# Reshaping a nanobody against a cupredoxin domain

The starting design is a nanobody that sits against strands and loops of a cupredoxin domain-containing protein from Burkholderiaceae.

Starting design: EVQLQESGGGLVQAGGSLRLSCAASGSSFSKSSLGWYRQAPGKQREVVAVIYISGYTQYVDSVKGRFTISRDNAKNTVYLQMNSLKPEDTAVYYCNVRNLLYGRYNEWGKGTLVTVSS

Target: MLTLHFLRARAPRVFKVHARRFTFTPDHIALAPHESVVFEVTSQDTTMGFSIPQFGVRADVPPGAVVRVAATAGDAGNVEFLCNIFCGSRHESMNGVIVVG

Structure prediction before any mutation:
Amino acid sequence: MLTLHFLRARAPRVFKVHARRFTFTPDHIALAPHESVVFEVTSQDTTMGFSIPQFGVRADVPPGAVVRVAATAGDAGNVEFLCNIFCGSRHESMNGVIVVG
Amino acid sequence: EVQLQESGGGLVQAGGSLRLSCAASGSSFSKSSLGWYRQAPGKQREVVAVIYISGYTQYVDSVKGRFTISRDNAKNTVYLQMNSLKPEDTAVYYCNVRNLLYGRYNEWGKGTLVTVSS
Repeated sequence: MLTLHFLRARAPRVFKVHARRFTFTPDHIALAPHESVVFEVTSQDTTMGFSIPQFGVRADVPPGAVVRVAATAGDAGNVEFLCNIFCGSRHESMNGVIVVG
Repeated sequence: EVQLQESGGGLVQAGGSLRLSCAASGSSFSKSSLGWYRQAPGKQREVVAVIYISGYTQYVDSVKGRFTISRDNAKNTVYLQMNSLKPEDTAVYYCNVRNLLYGRYNEWGKGTLVTVSS
């Protein structure tokens, strides 16, 4: 019966994240420590960035696409996600927070 | 609430350096993203540099390699070290504190003028 436990991996939670200038929605996400998740990221206006430097993940998100980003949470703490693209001379910073705990 | 006070602006010759400081009052500084923005006469305010809670930094391309943003959470202060200054860097510089965890706020300082002469 040992082999059945190796095959019983659970599907990761999916978080839908929408980017527009200059906001992520939602901008707060809660994860359990070491939880595996998939972010489904969309962009309204222009190509936006979706980056979580502390998780080592990054994606560009063209408008009209759904970009899937797999990530695994670390230890408990606060983690930022951000747009790593400054758009033109008017770009504001964009970020959200992932609370692992 | 957060109160912000910039200092360190002034007149400097091209090629020179300045260090801007922005002291914040308030209890959630260490949990905030911090930024420097600038506005030249007749132009819209633009981002210069951002430092996130994790310490990750972003810079606008025109200042990469010349400017460094840093934070001191013990002093509730964000800094902008500006080296190799150019006349194009002349602007009013504003600090910004943004917090999504504690009361959700986005606060701006009153600005400090930097003038770079040739």

All structures and binding effects here are computed predictions, not experimental findings. Numbering is sequential along each chain and follows no antibody scheme.

The binder's CDR2 loop covers target Glu80 and Leu82, while CDR3 reaches target Asp27, His28 and the stretch from Ser93 to Val97. CDR1 meets target Asn95, and the framework rests on target Phe86.

## Lysine in place of Arg98

Arg98, in CDR3, hydrogen-bonds to the backbone of target Ser93. Lysine is predicted to be advantageous and gives a new running best. It keeps that bond and also bonds to target Asn95, perhaps because its shorter side chain fits between them.

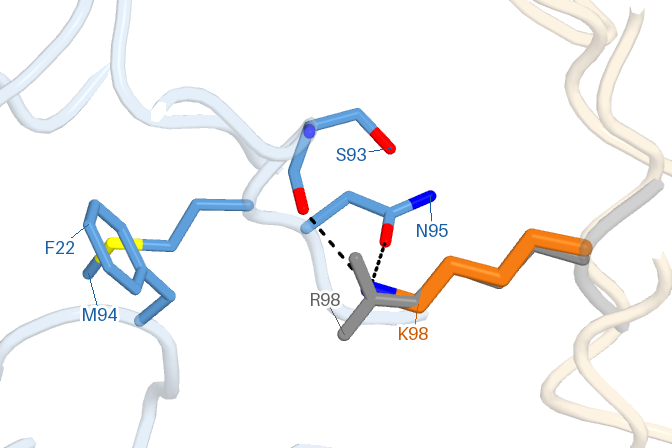
Lysine (orange) in place of Arg98 (gray), with target Ser93, Met94 and Asn95 (blue). Each close-up shows one of several predicted models, with close polar atoms joined by dashes; the description keeps to bonds found in a majority of the models.

## Tyrosine in place of Leu100

In CDR3, Leu100 lies across target Asn95, Gly96 and Val97, its backbone bonded to target His28. The tyrosine design scores below the running best and is dropped. It has no reliable pose; the ring may be too bulky here.

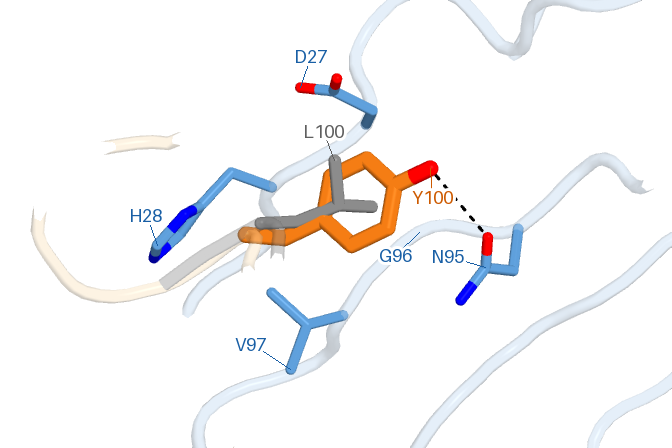
Tyrosine in place of Leu100, with target His28, Asn95 and Val97.

## Prolines in place of Tyr52 and Leu101

Tyr52, in CDR2, rests on target Glu80, Leu82 and Asn95; Leu101, in CDR3, touches target Asn78 and Val97. This design is expected to be a far weaker binder and is discarded. Its placement is uncertain. Proline may distort either loop, but neither replacement can be blamed alone.

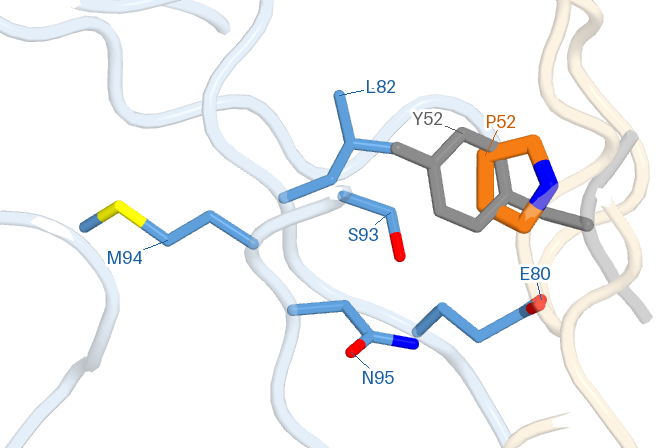
Proline in place of Tyr52, overlaid on the earlier pose, with target Glu80, Leu82 and Asn95.

## Aspartate in place of Ser54

Ser54, in CDR2, touches target Gln54 and bonds through its backbone to target Glu80. Aspartate is computed to be highly unfavorable, so serine stays. No dependable pose emerges, plausibly because the added negative charge repels target Glu80.

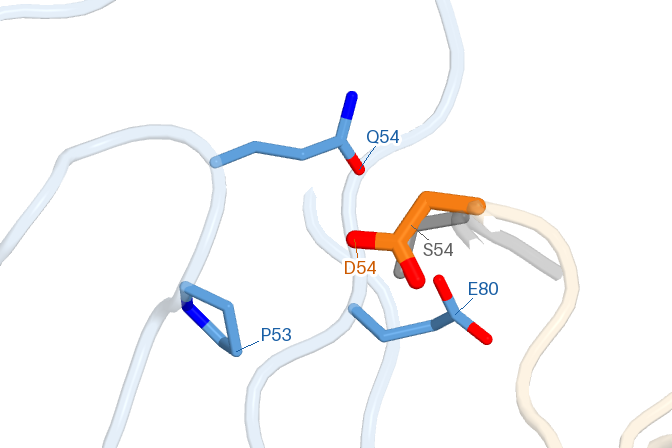
Aspartate in place of Ser54, overlaid on the earlier pose, with target Gln54 and Glu80.

## Isoleucine in place of Val50

Val50, in CDR2, leans on target Ser93. Isoleucine is predicted to be tolerated, without gain, and is not kept. It also reaches target Phe86, so extra contact need not improve a design.

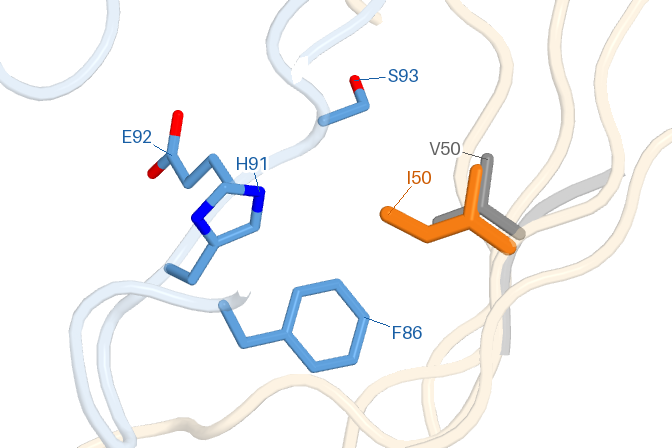
Isoleucine in place of Val50, with target Phe86 and Ser93.

## Aspartate in place of Tyr56

The ring of CDR2's Tyr56 lies against target Pro53 and Leu82. Aspartate makes a much poorer predicted binder and is rejected. The pose is unresolved, but a small charged group probably suits this nonpolar patch badly.

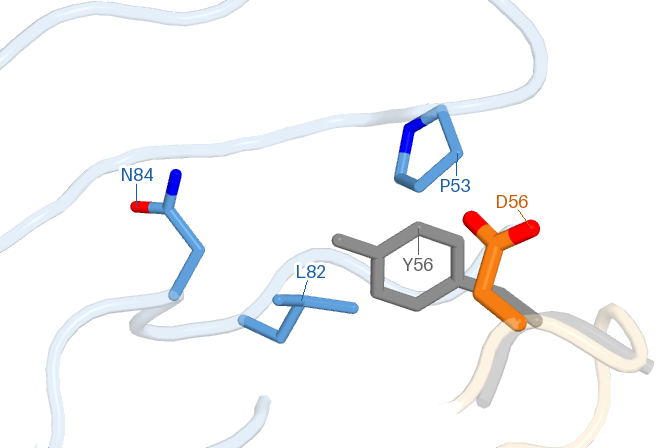
Aspartate in place of Tyr56, with target Pro53, Leu82 and Asn84.

## Valine in place of Tyr59

Tyr59, in CDR2, only grazes target Phe86. The design scores about level with the running best, which stands. Valine makes equally little contact, suggesting a peripheral position.

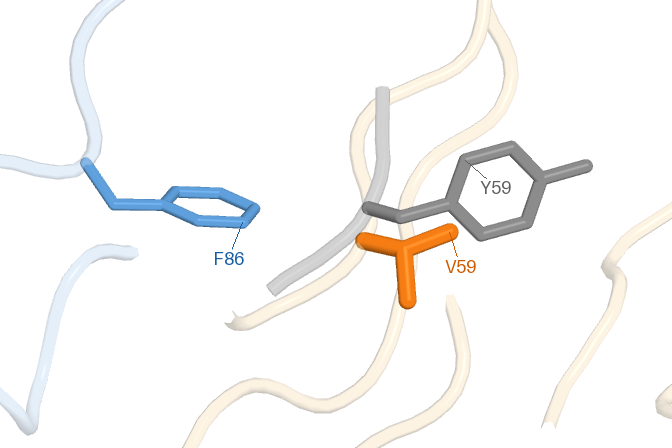
Valine in place of Tyr59, with target Phe86.

## Tyrosine in place of Leu100, glutamate in place of Arg104

Leu100 covers target Asn95 to Val97, while Arg104, also in CDR3, forms a salt bridge with target Asp27 and hydrogen-bonds to target His28. The pair is predicted to be severely damaging and is dropped. There is no trustworthy pose. Tyrosine alone costs less, so glutamate probably adds harm by facing the acidic target Asp27.

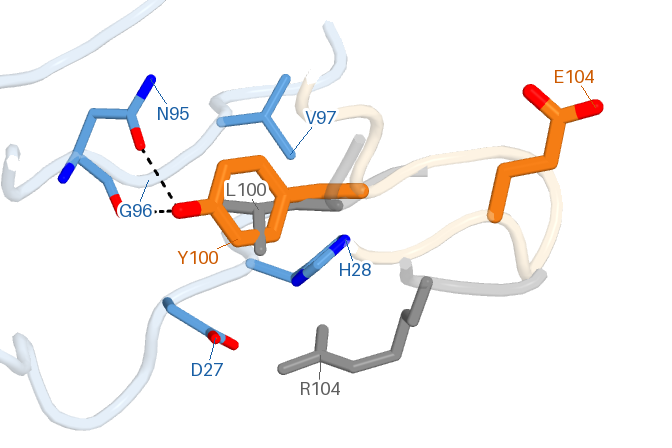
Tyrosine in place of Leu100 and glutamate in place of Arg104, with target Asp27, His28 and Asn95.

## Alanine in place of Ser33, glycine in place of Leu101

Ser33, in CDR1, brushes target Asn95, and Leu101 sits on target Asn78 and Val97. The result is expected to be a weaker binder, and neither replacement is kept. Its pose is uncertain; a lost hydroxyl, lost leucine packing or a looser loop could each contribute.

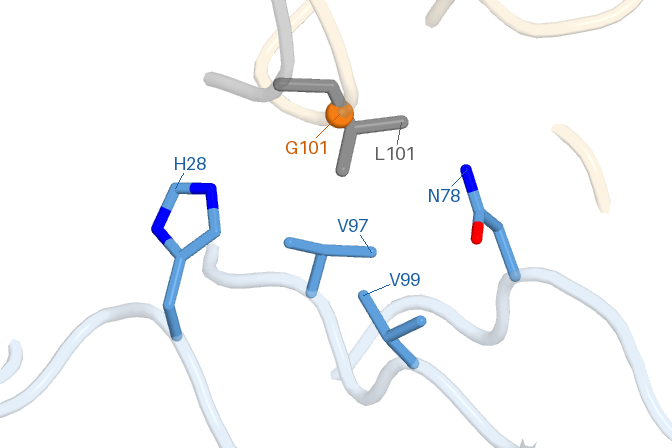
Glycine in place of Leu101, with target His28, Asn78 and Val97.

## Leucine in place of Arg104

Arg104 pairs with target Asp27 and bonds to target His28. Leucine is computed to be unfavorable, so arginine remains. The design cannot be placed reliably, and losing those polar interactions is the likely cost.

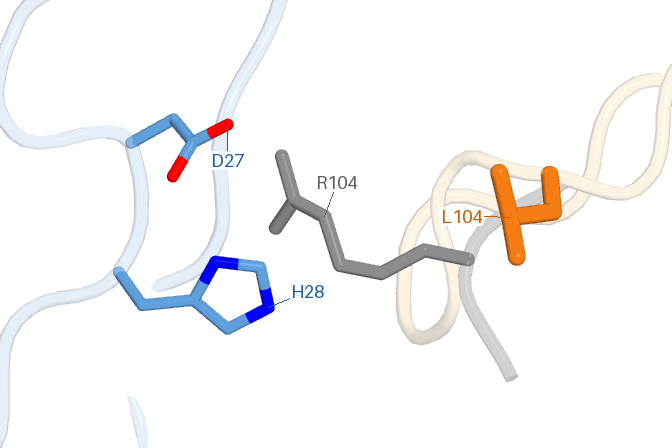
Leucine in place of Arg104, with target Asp27 and His28.

## Glycine in place of Tyr56

Tyr56 covers target Pro53 and Leu82. With glycine, the design scores far below the running best and is set aside. No clear pose results. Since glycine adds no charge, loss of the ring may underlie the aspartate result too.

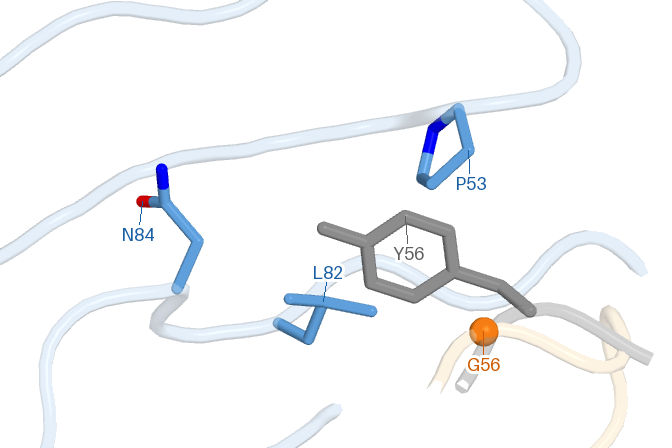
Glycine in place of Tyr56, with target Pro53, Leu82 and Asn84.

## Phenylalanine in place of Ile53

Ile53, in CDR2, touches target Glu80 and bonds to it through the binder's backbone. Phenylalanine gives a better predicted binder, now the running best. It retains these contacts and reaches target Val79 and Val97, so broader nonpolar packing probably helps. Elsewhere, binder Ser33 gains a hydrogen bond to target Glu80, while binder Lys98 loses its bond to target Asn95.

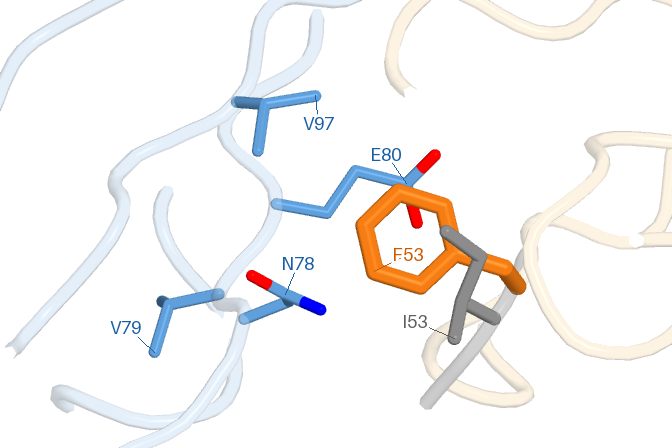
Phenylalanine in place of Ile53, with target Val79, Glu80 and Val97.

## Threonines in place of Lys31 and Ser33

In CDR1, Lys31 skims target Asn78, and Ser33 hydrogen-bonds to target Glu80 and Asn95. Together the replacements are predicted to be advantageous, and both carry forward. Thr31 has no lasting target contact and Thr33 bonds as serine does, so the contacts neither explain the gain nor assign it.

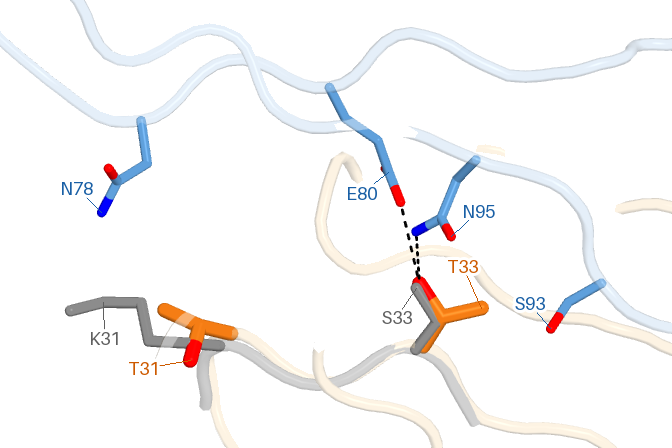
Threonines in place of Lys31 and Ser33, with target Asn78, Glu80 and Asn95.

## Valines in place of Phe53 and Leu100

Phe53 touches target Val79, Glu80 and Val97, and Leu100 spans target Asn95 to Val97. This combination is computed to be unfavorable and is dropped. Val100 preserves leucine's contacts, but Val53 no longer reaches the target valines, and binder Ser54 stops packing against target Glu80. The missing ring is a plausible cause, though it is not isolated.

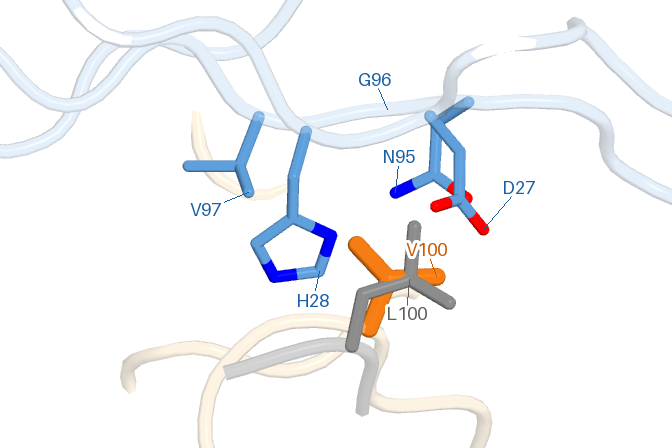
Valine in place of Leu100, with target Asn95, Gly96 and Val97.

## Serine in place of Leu100

Leu100 still lies over target Asn95 to Val97, its backbone bonded to target His28. The serine design is expected to be a stronger binder and becomes the running best.

Ser100 only grazes target Asp27 and Asn95, but binder Leu101 gains contact with target Asp27, His28 and Asn95. A small residue may let its neighbor settle onto that surface. The gain comes even though binder Thr33 loses its bond to target Glu80 and binder Tyr37 loses contacts with target Glu92 and Ser93.

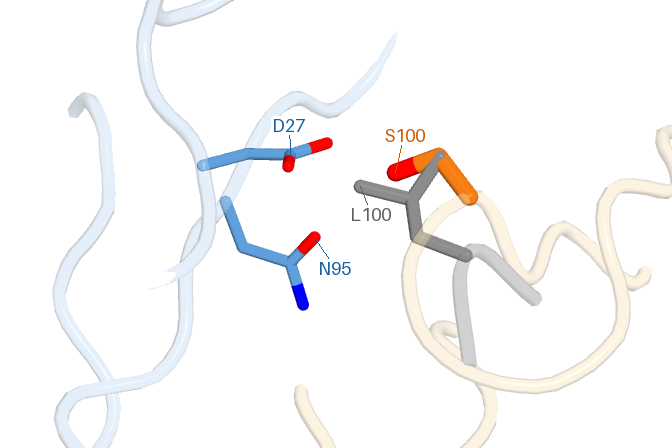
Serine in place of Leu100, with the old binder overlaid on the new pose beside target Asp27 and Asn95.

## Histidine in place of Tyr52

Tyr52 now nestles against target Glu80, Leu82, Ser93 and Asn95. Histidine is predicted to be very damaging, so tyrosine stays. The smaller ring hydrogen-bonds to target Glu80 and still touches Leu82, but misses target Ser93 and Asn95. The bond apparently cannot make up for the lost coverage.

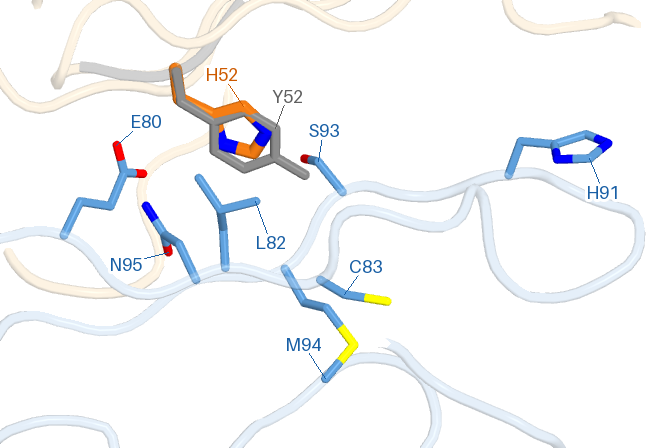
Histidine in place of Tyr52, with target Glu80, Leu82, Ser93 and Asn95.

## Leucine in place of Tyr56

Here Tyr56 contacts target Pro53, Leu82 and Asn84. Leucine yields a far poorer predicted binder and is rejected. It reaches only target Pro53. Binder Gln58 also loses target Asn84, and binder Tyr52 loses target Ser93, although binder Tyr37 and Val50 regain contacts. Hydrophobicity alone seems insufficient without the ring's reach.

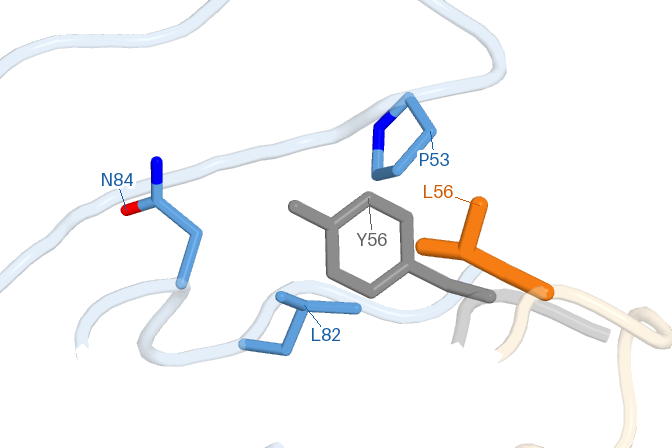
Leucine in place of Tyr56, with target Pro53, Leu82 and Asn84.

## Tryptophan in place of Phe53

In the running best, Phe53 rests only on target Glu80. Tryptophan is computed to be about neutral and is not adopted. It hydrogen-bonds to target Glu80 and extends to target Asn78, Val79 and Val97; the contacts do not explain the lack of gain.

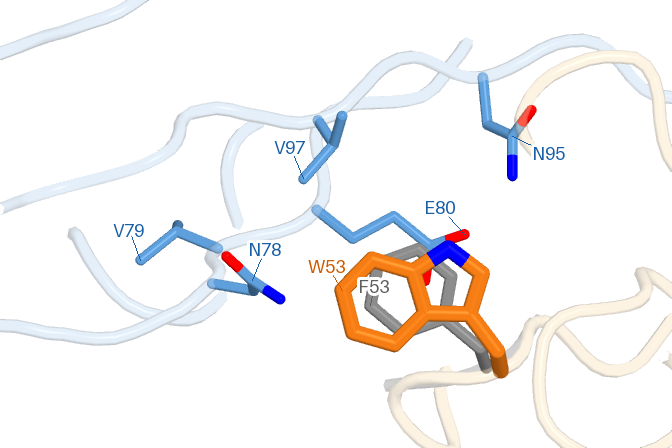
Tryptophan in place of Phe53, with target Asn78, Val79, Glu80 and Val97.

## Lysine in place of Ser54

Ser54 now bonds to target Glu80 through both backbone and side chain. Lysine scores roughly even with the running best, so serine remains. It keeps the backbone bond and bonds to the backbone of target Asn78, while binder Tyr52 bonds to that of target Cys83. These gains may offset the lost hydroxyl, and they suggest that aspartate's problem is charge more than size.

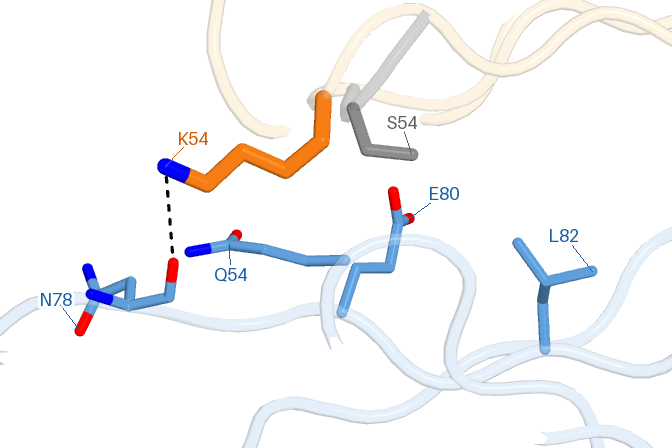
Lysine in place of Ser54, with target Asn78 and Glu80.

## The final design

The best design overall: EVQLQESGGGLVQAGGSLRLSCAASGSSFSTSTLGWYRQAPGKQREVVAVIYFSGYTQYVDSVKGRFTISRDNAKNTVYLQMNSLKPEDTAVYYCNVKNSLYGRYNEWGKGTLVTVSS

It carries Thr31, Thr33, Phe53, Lys98 and Ser100, and is a far better predicted binder than the starting design, with a confidently modelled interface.

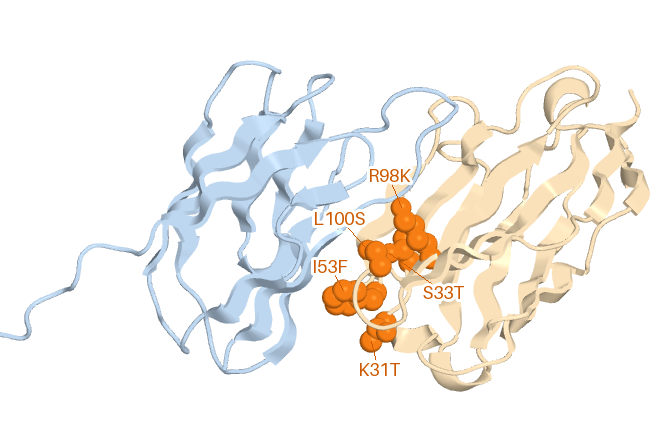
The final complex, with the target pale blue, the binder pale orange and the replaced side chains as orange spheres.

## What this target wants from a binder

The predictions favor an aromatic CDR2: Tyr52 over target Glu80, Leu82, Ser93 and Asn95, Tyr56 over target Pro53, Leu82 and Asn84, and phenylalanine or tryptophan at binder position 53. Serine or lysine suits binder position 54. Nearby, binder Val47, Val50 and Gln58 meet target Phe86.

In CDR3, they favor lysine at 98, bonded to the backbone of target Ser93, and a small serine at 100, with Leu101 covering target His28 and Asn95 to Val97. Arginine is preferred to leucine at binder position 104, although its salt bridge is absent from the final interface. The CDR1 threonines are supported only as a pair.

The predictions argue against shrinking binder Tyr52 or Tyr56, putting tyrosine at binder position 100, and bringing acidic side chains near target Glu80 or, probably, Asp27. Prolines at binder positions 52 and 101 and glycine at 101 also look risky, though each appears only in a combination.